Designing a minibinder against an acyl carrier protein

The target is an acyl carrier protein from Acetobacter: MNSELISKKLIRVFCEAFPSLTKESAPDATIDNTPGWDSLATLTLFTLIEERMGIKIGYDSLTTVKSFSDIKKEIEKEVK

The starting binder is a helical protein of 92 residues: NEESESKFLRLLSKRLKEAIKALADIFREELKKIKKEKGEDPDDVDAEDVFDYFKEQVKKRAKKEPKNKLIREIADALENMTLDDFKELISQ

Modelled complex:
Amino acid sequence: MNSELISKKLIRVFCEAFPSLTKESAPDATIDNTPGWDSLATLTLFTLIEERMGIKIGYDSLTTVKSFSDIKKEIEKEVK
Amino acid sequence: NEESESKFLRLLSKRLKEAIKALADIFREELKKIKKEKGEDPDDVDAEDVFDYFKEQVKKRAKKEPKNKLIREIADALENMTLDDFKELISQ
């Protein structure tokens, strides 16, 4: 799965998780600019990523991910 | 004999334990921030404070998102563990 496909699938996940996001705004989403993004929302994102993309992200990442870009990087580690 | 994990903790999956440990760290830092904003000593946050806060947060979210299986599993695990179980888990 390449980086473009990962981004496309992850954009859909983010739009499902956060109603305020669009396909255009999701890649720039951060915990600071996205209403409703707290630690439990991050856990929900990881659940959706597993369900939609088949990728398990380690929960040690809950303390470090703060953006769409961070989560994309974690996904890219898991698909290697 | 080596120390063994409590009977209850052995029933929890590795993935569930990892989630609880990571969230405990996050909630500890949230409580420290709250104390600091009140002019209190952030180092006064103990394991019981974290346990109580964690249970409150996941219980509320599980009611709000009843189809979120992992949140529900965490809430159920915390409701069934003792403070000593929690202390043991987060010290691993």

The site is mostly helical. The target's L40, L43, Y59 and L62 offer a hydrophobic surface, accompanied by the small polar S39, T44 and T63 and the charged D38, E50 and K56. The binder meets it with helix 2, parts of helices 3 and 4, and the loop between those last two. All structures and binding outcomes here are computational predictions, and none comes from an assay.

Each round makes changes to the best binder so far, called the template. We begin with the starting binder in that role.

Round 1 combines R61H and L70Y, and is predicted to weaken binding. The binder's R61 forms a salt bridge with target D38 and lies against L40; histidine keeps the L40 contact but offers only a hydrogen bond to D38. At position 70, tyrosine trades leucine's contacts with target L43 and Y59 for one with T47. Either loss could be responsible, and neither change is kept.

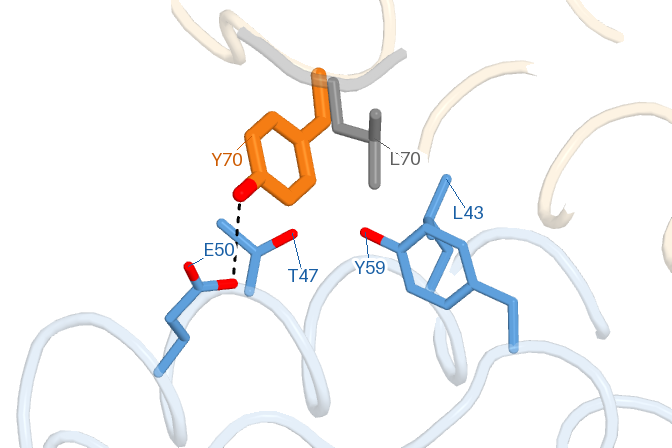
L70Y is shown with target L43, T47, E50 and Y59, with the old side chain in gray, the new one in orange and the target's residues in blue. These views use one predicted model apiece and draw its polar contacts as dashes; a bond that most other predictions lack is treated as absent in the text.

In round 2, with I26M and R61L, predicted affinity decreases. Methionine reaches the same target residues as isoleucine, S39, L62 and T63, though its flexible chain may cost more to hold in place. Leucine at 61 still touches target L40 but gives up the D38 salt bridge without gaining a partner. That uncompensated loss is a plausible cause, although the two changes cannot be separated.

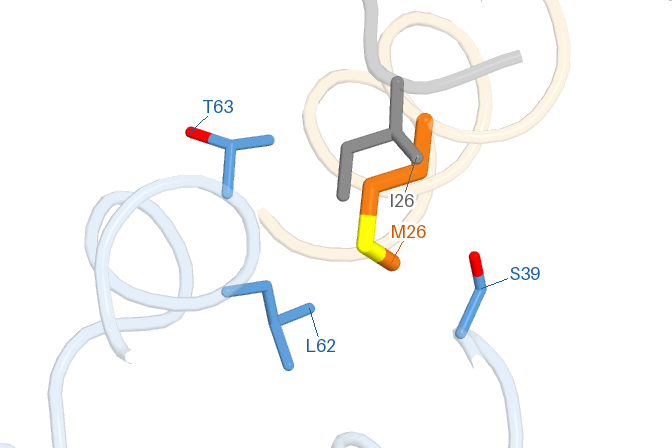
I26M is shown beside target S39, L62 and T63.

Round 3 makes R15F, E65N and L70F, and the variant is far inferior by the score. In the template, R15 pairs with target E50 and hydrogen-bonds to Y59, E65 hydrogen-bonds to target T44, and L70 rests on target L43 and Y59. The variant cannot be placed reliably, so its contacts are unknown. Disturbing three parts of the interface at once may simply be too much.

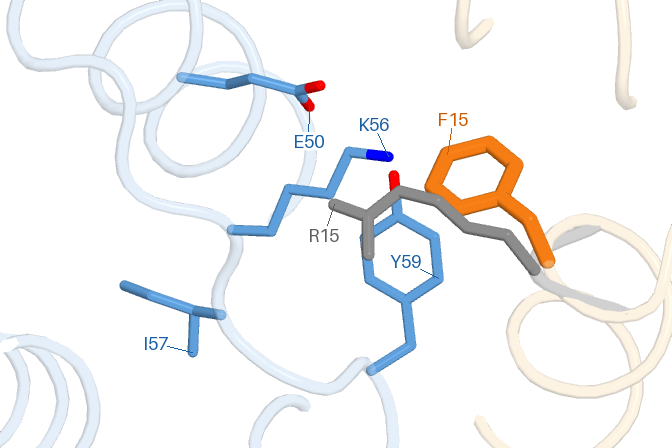
R15F is shown with target E50, K56, I57 and Y59, the variant laid onto the template's pose.

Round 4 tests R15Q alone, which is predicted to be tolerated, with binding about the same. Glutamine loses the salt bridge to target E50 and the hydrogen bond to Y59, but stays against K56 and Y59 and hydrogen-bonds to K56. A long, neutral polar side chain apparently can stand in for the charged one. With nothing gained, the template keeps arginine.

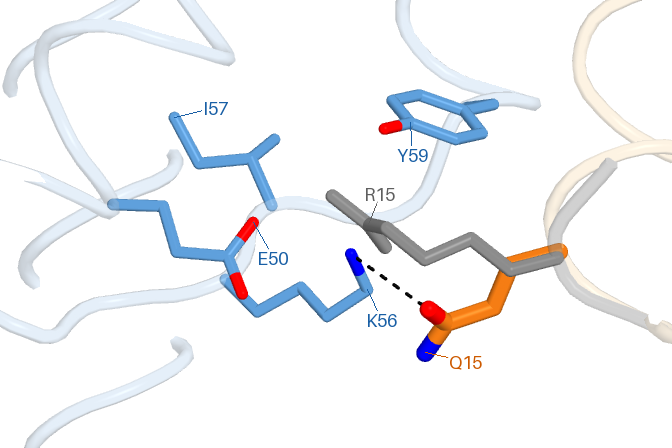
R15Q is shown among target E50, K56, I57 and Y59.

Round 5 pairs L16F with R61Y and is predicted to be damaging. Position 16 has no lasting contact with the target as either residue. Tyrosine at 61 touches target L40 and A41 but leaves D38 behind, while the binder's R15 moves its hydrogen bond from target Y59 to the backbone of I57. The cost may lie in these shifts or in fitting a larger residue at 16 into the binder. The template stands.

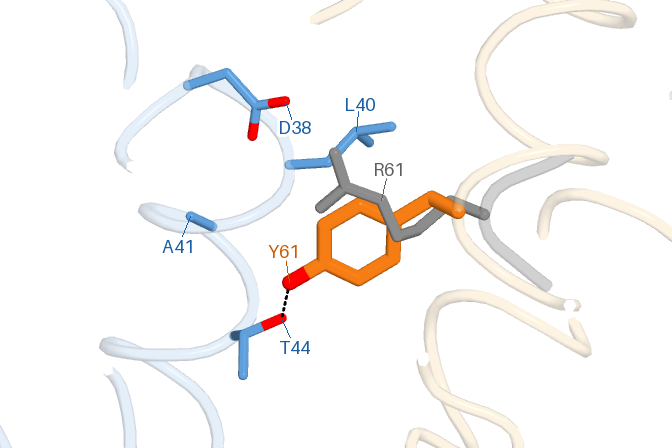
R61Y is shown with target D38, L40, A41 and T44.

Round 6 introduces A19F and I26Q, and predicted affinity decreases. In the template, the small A19 sits against target Y59, and I26 covers target S39, L62 and T63. No dependable arrangement emerges for the variant, so we can only suppose that a ring crowds Y59 or that a polar amide suits L62 poorly. Both changes are dropped.

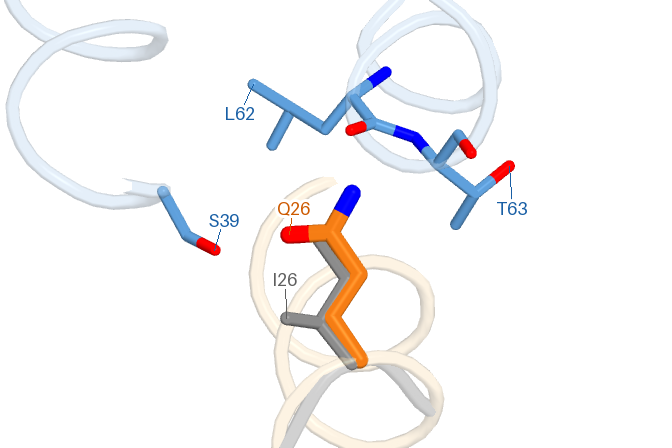
I26Q is shown with target S39, L62 and T63, the variant superimposed on the template's pose.

Round 7 makes N1S, K36R and K87E, and predicted affinity is essentially unchanged. These binder positions lie at the N-terminus, in helix 2 and in helix 5, and none engages the target consistently before or after. That probably explains why even a charge reversal passes unnoticed. The starting binder remains the template.

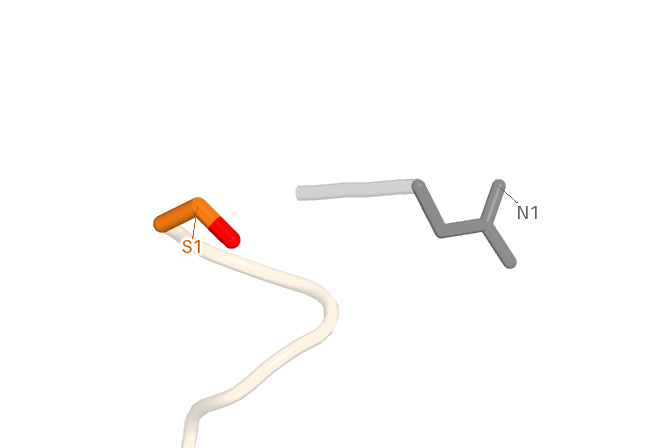
N1S is shown with the old binder laid onto the new pose and no target residue near enough to draw.

Round 8 tests N68R, which is predicted to strengthen binding. In the loop before helix 4, asparagine hydrogen-bonds to target T44, whereas arginine lies against that threonine. Its long side chain may cover the surface better, though the contacts alone do not establish why it wins. Giving up a hydrogen bond evidently need not be costly. This variant becomes the template.

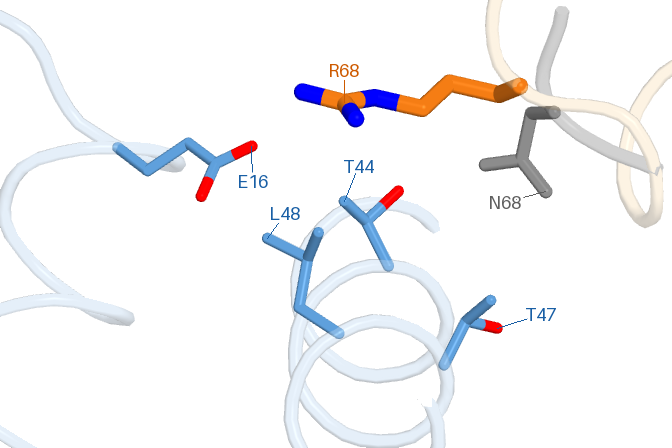
N68R is shown with target E16, T44, T47 and L48.

Round 9 brings Q57K and L70I, and the result is superior by the score. Position 57 only grazes target L40 as either residue. The binder's L70, which in this template touches just target L43, becomes an isoleucine that reaches both L43 and T47, and the binder's L23 picks up target S39. Branching nearer the backbone may fit this stretch of target helix better, but a contribution from Q57K cannot be excluded. Both changes are carried forward.

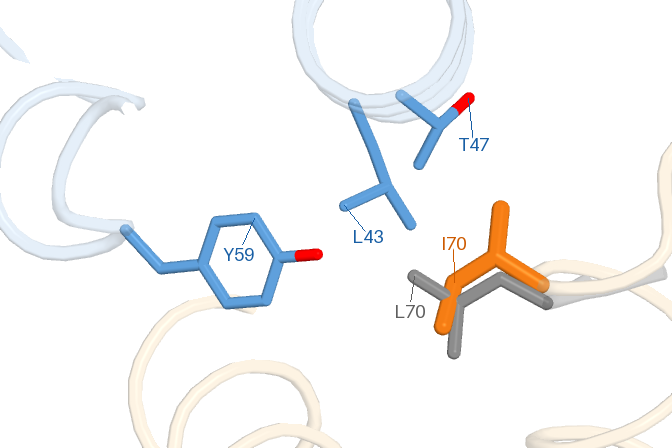
L70I is shown beside target L43, T47 and Y59.

In round 10, with E18Q, R61F and I74L, predicted affinity increases. Phenylalanine at 61 gives up the salt bridge but spreads across target D38, L40, A41 and T44, and the binder's I70 and I71 now reach T44 too. Leucine at 74 brushes target L40 and L43, where isoleucine brushed only L43. Target Y59 is held more loosely, as the binder's Q18 draws back, A22 loses touch and R15 loses its hydrogen bond.

Compare histidine, leucine and tyrosine at 61, each of which covers less of this patch. Broad coverage may be what repays the lost salt bridge, but every change at 61 comes with others, so this remains an inference. All three changes enter the template.

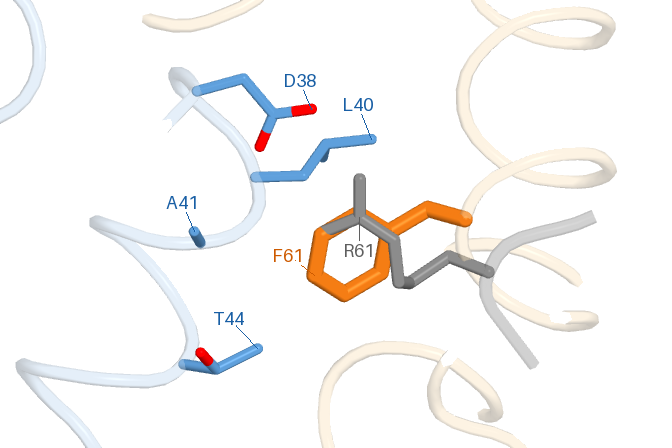
R61F is shown with target D38, L40, A41 and T44.

Round 11 combines A22S and N80E and is predicted to be advantageous. Serine keeps alanine's contact with target L62 and adds a hydrogen bond to the backbone of Y59, while the binder's Q18 settles against target Y59 and D60. Position 80 makes no sustained contact either way. A hydroxyl small enough to fit this spot is the likelier cause, though it is not tested alone. Both changes are kept.

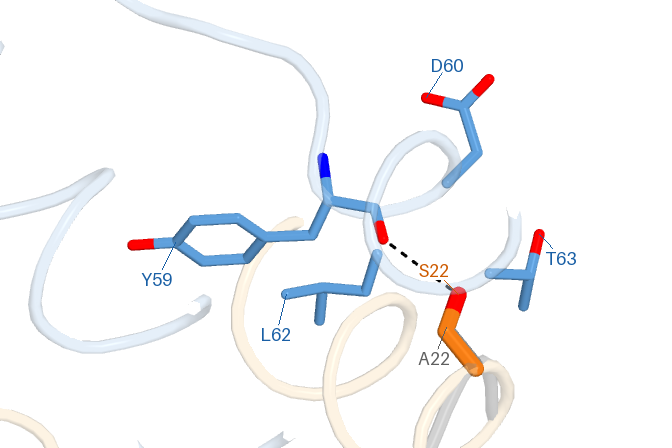
A22S is shown with target Y59, D60, L62 and T63.

Round 12 makes F27A and E40K, and the variant is inferior by the score. Removing the ring at 27 ends its contact with target L40, and a new hydrogen bond from the binder's K57 to target S39 does not rescue the variant. The binder's own position 40, in a loop, has no regular target partner as either residue, so lost hydrophobic cover is the more probable explanation. The template is unchanged.

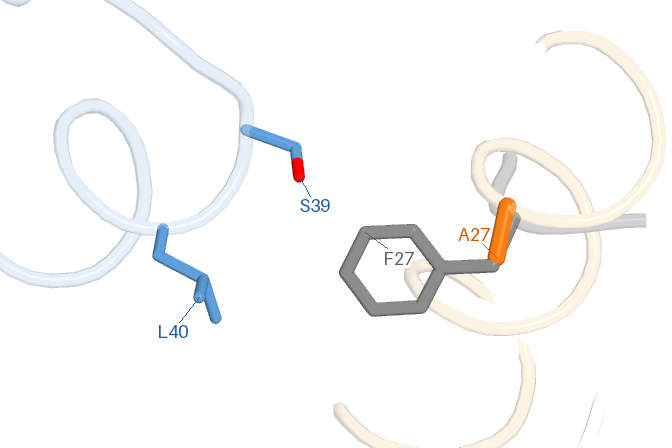
F27A is shown beside target S39 and L40.

Round 13 tests L23A, which is predicted to weaken binding greatly. Leucine extends from helix 2 to target S39, L40 and L62, whereas alanine makes only a glancing contact with L62. Since the change is made alone, the loss belongs to this position. Leucine seems to fill the space between two segments of the target, and the template retains it.

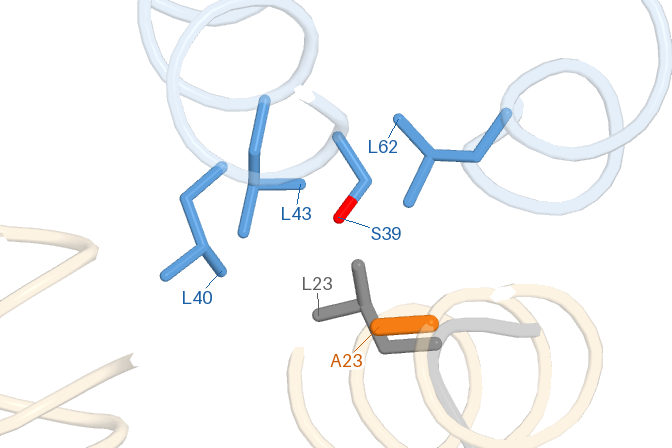
L23A is shown among target S39, L40, L43 and L62.

Round 14 makes Q18V, and the variant is level with the template by the score. Valine lies against target Y59 and D60 just as glutamine does, which suggests that this contact does not depend on the amide. Glutamine stays.

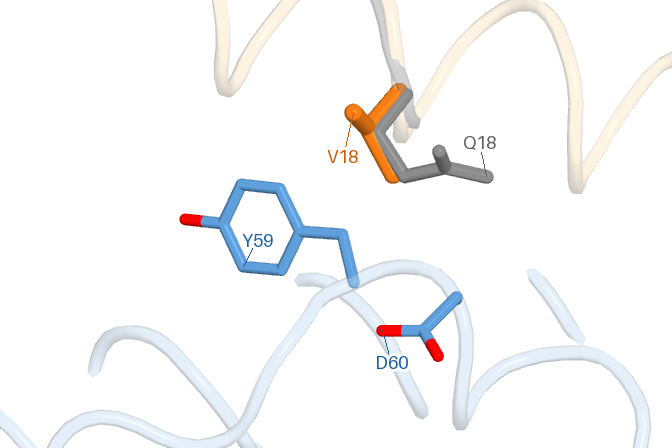
Q18V is shown beside target Y59 and D60.

Round 15 pairs R68H with L74W, and predicted affinity decreases sharply. In the template, R68 rests on target T44, and L74 just reaches target L40 and L43. The variant's position is too uncertain for its contacts to be read. Tryptophan may be too bulky for position 74, or histidine too short to replace arginine. Neither is adopted.

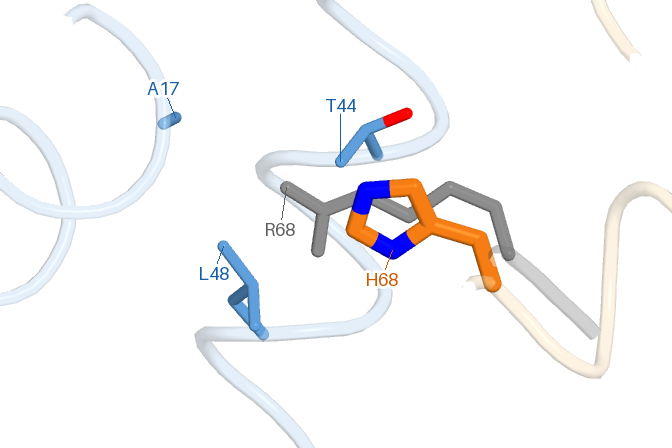
R68H is shown with target A17, T44 and L48.

Round 16 tests I71T, which is predicted to be damaging. Isoleucine in helix 4 contacts target L40 and T44, while threonine loses L40 and scarcely reaches T44. The binder's F61 also slips away from target D38. Both side chains are beta-branched, so the missing carbon and added polarity probably account for the loss. Isoleucine stays.

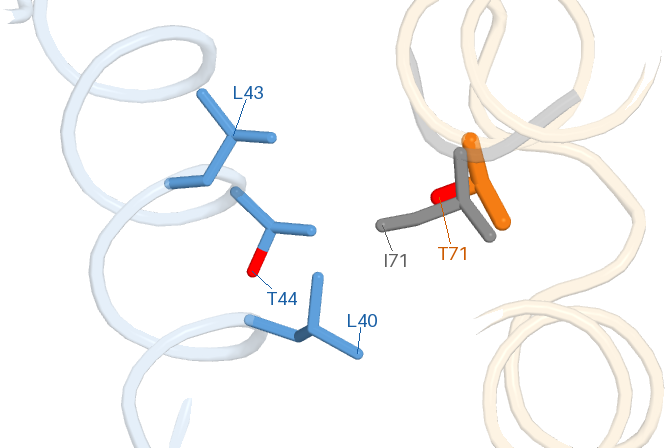
I71T is shown with target L40, L43 and T44.

The best design is the template from round 11, carrying E18Q, A22S, Q57K, R61F, N68R, L70I, I74L and N80E. It is far superior to the start by the score, and its interface is predicted with confidence.

Its sequence is: NEESESKFLRLLSKRLKQAIKSLADIFREELKKIKKEKGEDPDDVDAEDVFDYFKEKVKKFAKKEPKRKIIRELADALEEMTLDDFKELISQ

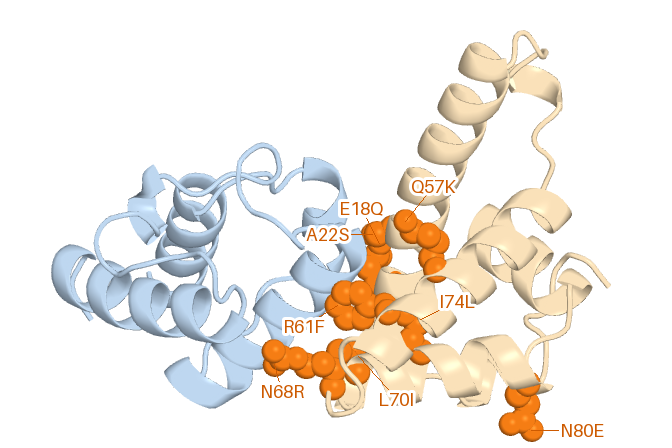
The whole final complex is shown with the target in pale blue, the binder in pale orange and the side chains that differ from the start as orange spheres.

Against this target, the predictions favor close hydrophobic cover of L40, L43, T44 and L62. The clearest evidence is for leucine at binder position 23 and isoleucine at 71, along with arginine at 68 against target T44, since each is tested alone. Combined changes also support isoleucine at 26 and 70, phenylalanine at 27 and 61, and, near target Y59, a small alanine at 19 and a serine at 22 that bonds to the backbone. Positions 15 and 18 are more forgiving, accepting glutamine and valine respectively.

The predictions argue against shrinking the binder's central hydrophobic side chains or making them polar and, less certainly, against large rings at 19, 70 and 74. Giving up the salt bridge to target D38 is favored only in a design where the new residue at 61 covers the surrounding patch broadly.